Antibody variants against a tail fibers protein

The surface this antibody Fv covers on the tail fibers protein is mostly helical. It combines a hydrophobic patch of leucine, methionine and tryptophan with nearby amide and charged side chains. All structures and outcomes described here are computed, and none comes from an experiment.

Target sequence: MYKYSETTDYIYLSELNYQNLPSDLVNITKEEVDIYLGNNIPSGKRRVKNSYPFVLEDIPQPSVEEIILAKSKEEHAWVTSELNNIQVELMYHWTDDQRATSTLDAWKLYARQLRDYTTADENGVPSICGESRPVRP

Starting design: VH: EVQLVQSGAEVKKPGESLKISCKGSGYTFTPLVVGWVRQMPGKGLEWMGIIFPDLSVIRYSPSFQGQVTISADKSITTAYLQWSSLKASDTAMYYCARFILPEEEIYWGQGTLVTVSS VL: DIVMTQTPLSSPVTLGQPASISCRSSQSIDPSIFIFGLSWLQQRPGQPPRLLIYDASNRASGVPDRFSGSGAGTDFTLKISRVEAEDVGVYYCMQTLTTLVTFGGGTKVEIK

Co-folded model of the target and the binder:
Amino acid sequence: MYKYSETTDYIYLSELNYQNLPSDLVNITKEEVDIYLGNNIPSGKRRVKNSYPFVLEDIPQPSVEEIILAKSKEEHAWVTSELNNIQVELMYHWTDDQRATSTLDAWKLYARQLRDYTTADENGVPSICGESRPVRP
Amino acid sequence: EVQLVQSGAEVKKPGESLKISCKGSGYTFTPLVVGWVRQMPGKGLEWMGIIFPDLSVIRYSPSFQGQVTISADKSITTAYLQWSSLKASDTAMYYCARFILPEEEIYWGQGTLVTVSS
Amino acid sequence: DIVMTQTPLSSPVTLGQPASISCRSSQSIDPSIFIFGLSWLQQRPGQPPRLLIYDASNRASGVPDRFSGSGAGTDFTLKISRVEAEDVGVYYCMQTLTTLVTFGGGTKVEIK
Repeated sequence: MYKYSETTDYIYLSELNYQNLPSDLVNITKEEVDIYLGNNIPSGKRRVKNSYPFVLEDIPQPSVEEIILAKSKEEHAWVTSELNNIQVELMYHWTDDQRATSTLDAWKLYARQLRDYTTADENGVPSICGESRPVRP
Repeated sequence: EVQLVQSGAEVKKPGESLKISCKGSGYTFTPLVVGWVRQMPGKGLEWMGIIFPDLSVIRYSPSFQGQVTISADKSITTAYLQWSSLKASDTAMYYCARFILPEEEIYWGQGTLVTVSS
Repeated sequence: DIVMTQTPLSSPVTLGQPASISCRSSQSIDPSIFIFGLSWLQQRPGQPPRLLIYDASNRASGVPDRFSGSGAGTDFTLKISRVEAEDVGVYYCMQTLTTLVTFGGGTKVEIK
């Protein structure tokens, strides 16, 4: 037999001994235990905690503004990583290393395209300025 | 902010050894690319050489090949310039320059004055 | 070695007037084969050098727009449109065709 406490948001079993039992225990059904465990819950819903009878609420979705910021951060991090990665190619060209690929001008153009693809404002907040990621030469 | 801090001024006698340092801070995602420049009192800039630790490459100016040793420790973002036996003619200001690629920026250390006199 | 020849050696200038510094290289400098191409450095009295211009005509970060670079091939020019007191110092051209970097002899800009 299952009991639930709104105060603790915990399920207790009648056959077990507990050191401290809350004073607000109520009996719950097998179906209610399933809801507590997250079983048979519609997609996009979650149980409201510390509340009985059990009710479901919508899982909050990020705002359009939050989605745009997350993408901007991802793309700006990619740009930063690419600028670091091409430094080896630039050093290969400067030292006449046989591992150099493409041309120095092609890599310099790519670096400029990367710097134009995303920006950051004075507070470090990134923005996407280009339509798509630049492509390596 | 990228900063280069060089070791302090040195007063030495001919024949003594010396190792001066150039430590970078502020931007850790770029490879360490450091050149060394000499400026004798009242004179212009002279290129000594450059080190690319990520490539294990050192390139010396012909005038300084065999006269100095350039080295680096990537783990602490530090480059070194070293003499095994100083001469009075080594009296000069020594600058390190860090090349930032692909941004095409150059950051300069504050300089290390080396005075060699008997 | 690529020899860089600067003229004039000294450029005394009245405050607010323009200054022009020339640099000639012994070999053609093609920006397509240089990391930094032809660069200009400023060294104020008692200070380390500072990058002003890279790739012949691009101002480095934080450089005022009164500084401009131009040129191609073997002939390059640095111009200061209106000299200010803080512009006093020595200016060097620098080339990085290979890892054997060379500098011009320097041009001292001073207020007359």

H: and L: mark residues of the binder's heavy and light chains, and residues without a prefix belong to the target. Numbering runs sequentially along each chain. Each step changes the best design so far, called the parent, and is compared with it.

Step 1. What happens with H:F52L + L:I35Y?

Result: The pair ranks lower and is dropped. In the parent, H:F52 in CDR-H2 rests against M91, W94 and T95, while L:I35 in CDR-L1 meets L90, W94 and L104. The variant cannot be placed reliably on the target. Both changes could disturb the packing around W94, but their effects cannot be separated.

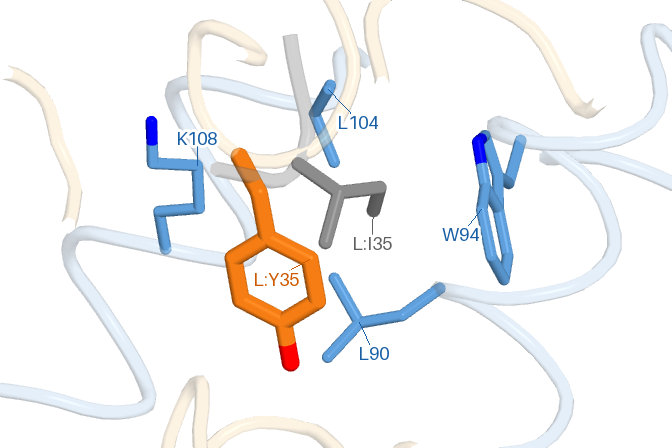
L:I35Y beside L90, W94, L104 and K108, with the old side chain gray, the new one orange and target residues blue. In every panel, a dashed line is a polar contact in that particular model; the text goes by what most predictions agree on, which may be fewer bonds.

Step 2. How does H:F52I fare?

Result: It is a predicted loss, so the parent stays. Replacing the ring that covers M91, W94 and T95 is enough to leave the binding pose uncertain. Isoleucine is also hydrophobic, which suggests that this spot needs the size or flat face of phenylalanine.

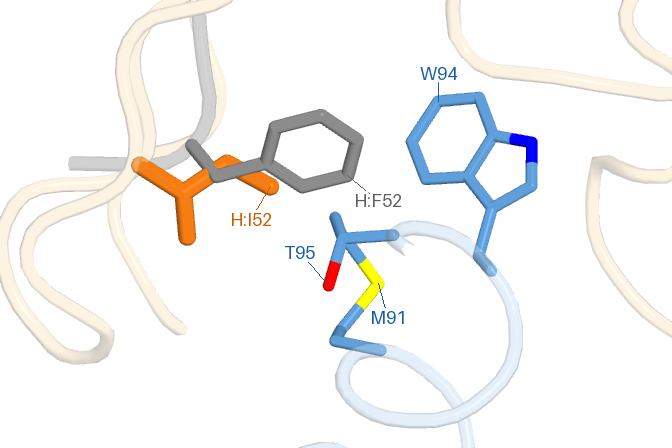
H:F52I with M91, W94 and T95.

Step 3. What does H:V33M do?

Result: The variant ranks higher and becomes the parent. Valine at this CDR-H1 position touches only M91, whereas methionine also reaches W94, and nearby H:P31 picks up V88. The longer, flexible side chain plausibly covers more of the hydrophobic patch.

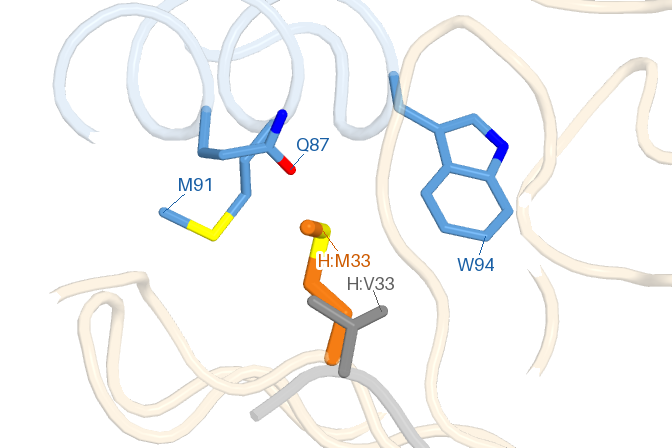
H:V33M with Q87, M91 and W94.

Step 4. What follows from H:F52M + L:F36Y?

Result: A predicted loss, and neither change is kept. Methionine replaces the ring lying on M91, W94 and T95, while tyrosine adds a hydroxyl to a CDR-L1 residue that only grazes W94. No dependable pose emerges. This fits a preference for H:F52, although the light-chain change may contribute.

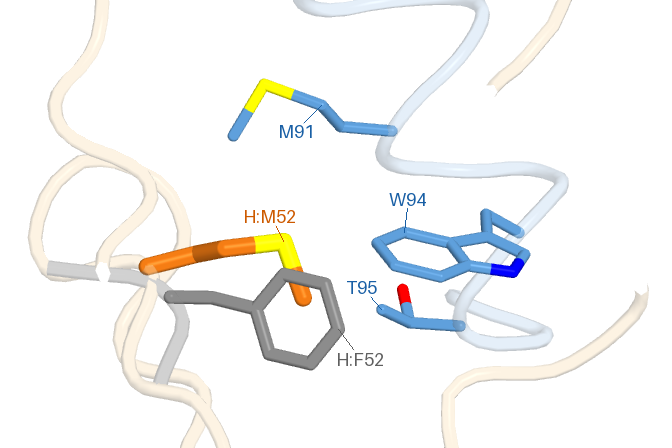
H:F52M with M91, W94 and T95.

Step 5. How does H:E103V compare?

Result: It ranks about level, and the parent stays. H:E103 in CDR-H3 lies against R115 and forms a salt bridge with it, whereas valine makes no lasting target contact. Neighboring H:E104 takes up a salt bridge with R115, which may compensate.

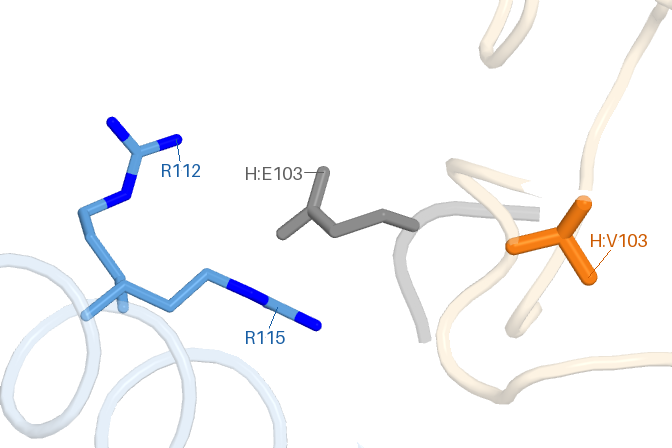
H:E103V with R112 and R115.

Step 6. What is the effect of H:L101F?

Result: The ranking hardly moves, so leucine is retained. In CDR-H3, H:L101 contacts L90 and makes a backbone hydrogen bond with Q87. Phenylalanine lies against Q87, L90 and W94 but lacks that bond, so wider packing may be offsetting a lost polar contact.

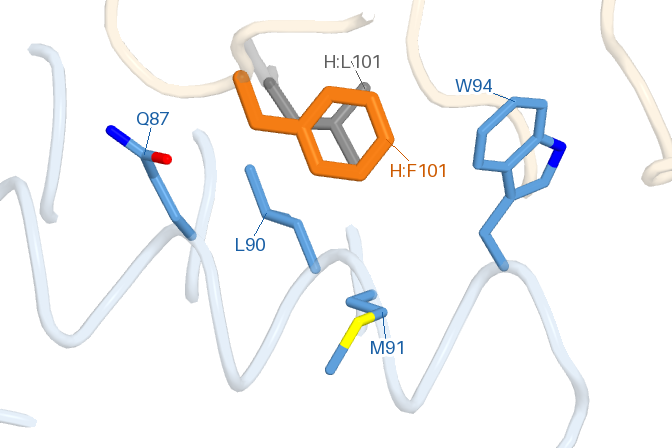
H:L101F with Q87, L90, M91 and W94.

Step 7. What happens with H:P102V?

Result: A large predicted gain makes this the new parent. Proline at this CDR-H3 position sits against L90 and A111. Valine instead meets L83, I86 and Q87, with backbone hydrogen bonds to Q87 and R115. Elsewhere, H:M33 adds contact with Q87, and L:T99 with T95. Unlike proline, valine has a backbone NH and no ring restraining the main chain, which may let the loop settle more closely against the helices.

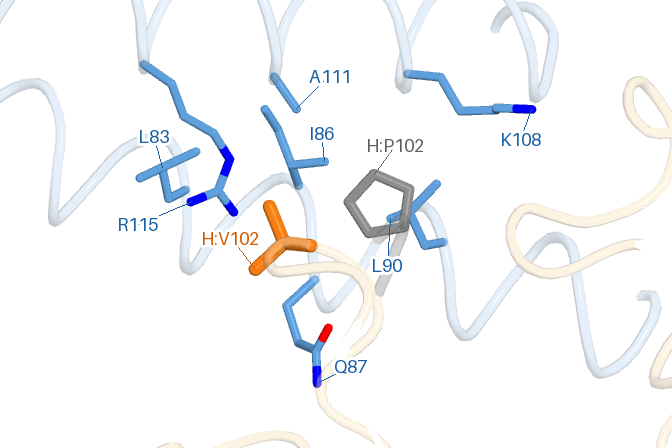
H:P102V among L83, I86, Q87, L90, A111 and R115.

Step 8. How does L:S32I fare?

Result: There is no clear gain or loss, and the parent stands. The CDR-L1 serine only brushes L104 and D105, and isoleucine holds no consistent contact. The added hydrophobic bulk apparently finds no partner at this edge.

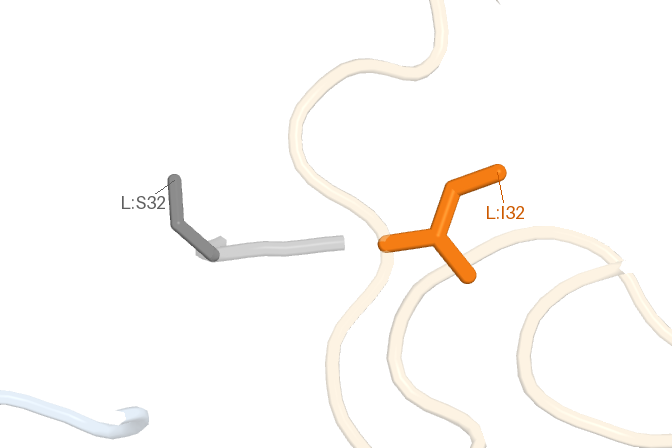
L:S32I, with the old binder overlaid on the new pose and no target residue close enough to draw.

Step 9. What does L:T98D do?

Result: It ranks alongside the parent and is not kept. L:T98 in CDR-L3 makes a backbone hydrogen bond with W94. Aspartate loses that bond and puts a negative charge near the target's D96, while L:I35 gains a backbone hydrogen bond with K108. These effects may roughly cancel.

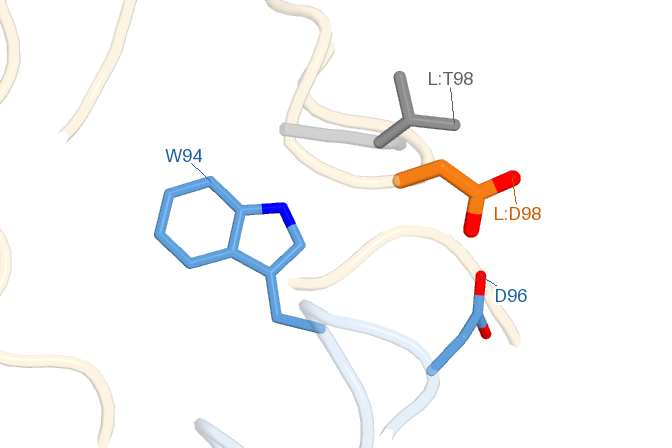
L:T98D with W94 and D96.

Step 10. What comes of L:S32F?

Result: The rank is essentially unchanged, so serine stays. Where serine skims L104 and D105, phenylalanine rests against D105. A charged aspartate is a poor partner for a hydrophobic ring, and the similar outcome with isoleucine suggests that this position contributes little.

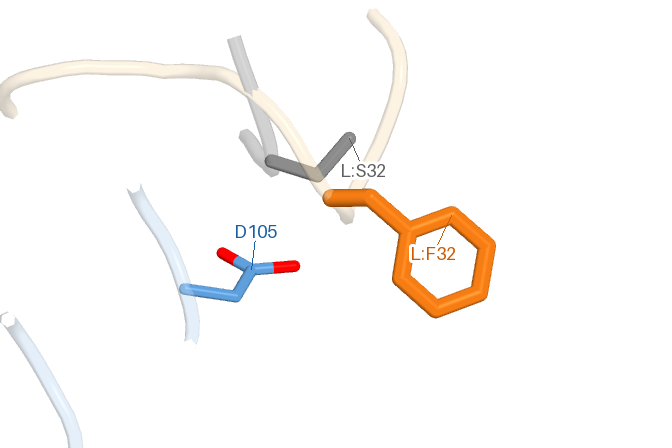
L:S32F with D105.

Step 11. How does L:L97V compare?

Result: It comes out about even and is set aside. Both leucine and the shorter valine make only glancing contact with W94, so this CDR-L3 side chain probably carries little of the interface.

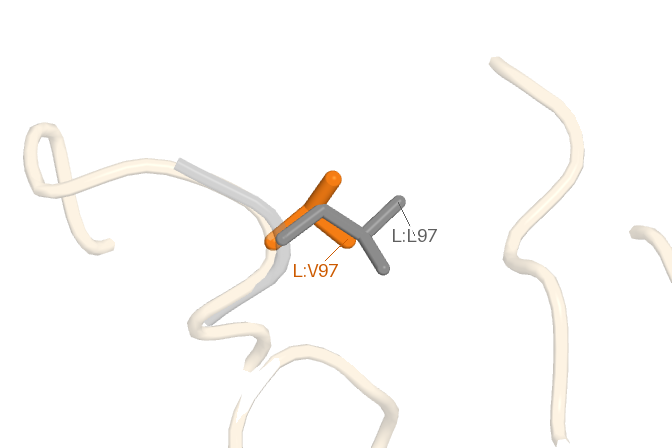
L:L97V, with no target residue near enough to be drawn.

Step 12. What is the effect of H:F29V + H:M33V?

Result: The pair ranks higher, and both changes are carried forward. H:F29 touches N84 and Q87, while H:V29 keeps only Q87. H:M33 spans Q87, M91 and W94, while the restored H:V33 keeps only M91. Around them, H:T28 gains a backbone hydrogen bond with N84, and H:P31 gains one with Q87 along with packing against N84. H:P31 lets go of M91, and H:L55 of T95.

The smaller side chains may allow CDR-H1 to reseat against the target's amides. Neither change can take the credit alone, and since methionine ranks above valine in step 3, the preference at that position may depend on its surroundings.

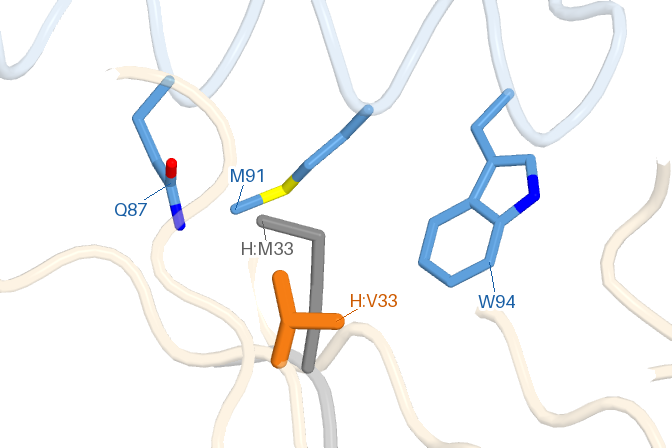
H:M33V with Q87, M91 and W94.

Step 13. What happens with L:I33T + L:F34A?

Result: The prediction is much the same, and the parent remains. L:T33 grazes L104 just as L:I33 does. L:F34 has no stable target contact in the parent, whereas L:A34 makes a backbone hydrogen bond with K108. H:E104 also gains a salt bridge with R115. The contacts do not explain why these additions leave the rank unmoved.

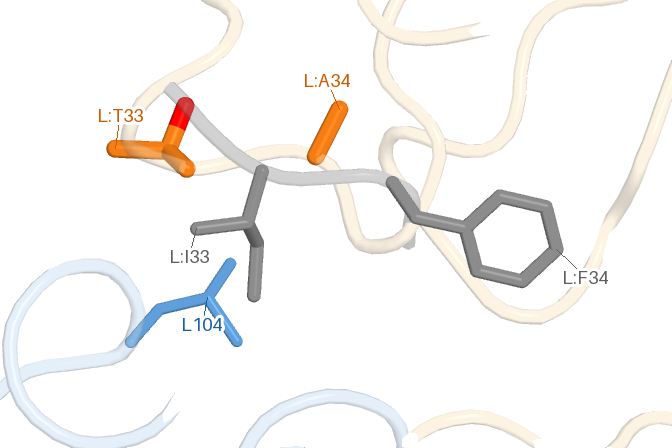
L:I33T + L:F34A near L104, with the old binder overlaid on the new pose.

Step 14. What does H:L32K do?

Result: It brings a large predicted loss and is dropped. The CDR-H1 leucine scarcely reaches M91, while lysine lies against both Q87 and M91. H:T28 and H:T30 each lose a hydrogen bond with N84, H:V29 shifts from Q87 to L83 and N84, and H:T30 gains a backbone hydrogen bond with Q87. A charge beside hydrophobic M91, together with the disturbed bonding at N84, may outweigh the new contacts.

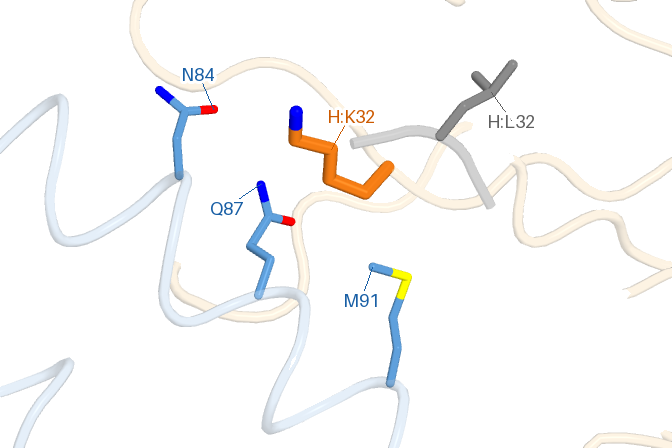
H:L32K with N84, Q87 and M91.

The best design overall comes from step 12. It differs from the start by H:F29V + H:P102V, ranks far higher and has a confidently predicted interface.

Final design: VH: EVQLVQSGAEVKKPGESLKISCKGSGYTVTPLVVGWVRQMPGKGLEWMGIIFPDLSVIRYSPSFQGQVTISADKSITTAYLQWSSLKASDTAMYYCARFILVEEEIYWGQGTLVTVSS VL: DIVMTQTPLSSPVTLGQPASISCRSSQSIDPSIFIFGLSWLQQRPGQPPRLLIYDASNRASGVPDRFSGSGAGTDFTLKISRVEAEDVGVYYCMQTLTTLVTFGGGTKVEIK

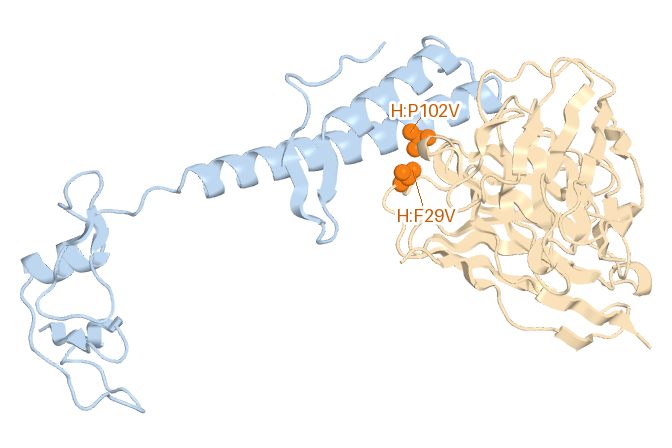
The whole final complex, with the target pale blue, the binder pale orange and the side chains that differ from the start as orange spheres.

What does this target want from a binder? The predictions favor hydrophobic cover over L90, M91 and W94. Aromatic H:F52 lies across M91 and W94, supported on the patch by H:V33, H:I50, H:L55, H:F99, H:L101 and L:I35. In CDR-H3 they strongly favor H:V102 over proline, giving a compact hydrophobic side chain against L83 and I86 and backbone hydrogen bonds with Q87 and R115.

Polar contacts complete the modelled interface. With small H:V29 and H:V33 in place together, H:T28, H:T30 and H:P31 hydrogen bond with N84 or Q87. L:T96 and L:T98 make backbone hydrogen bonds with W94, H:R59 bonds to the backbone of T95, and acidic L:D55 pairs with K108.

Extra bulk at L:S32 or H:L101 brings no predicted gain, nor do the changes tried at H:E103, L:I33, L:F34, L:L97 and L:T98. The predictions argue against replacing the ring of H:F52 with an aliphatic side chain, and especially against putting lysine in place of H:L32.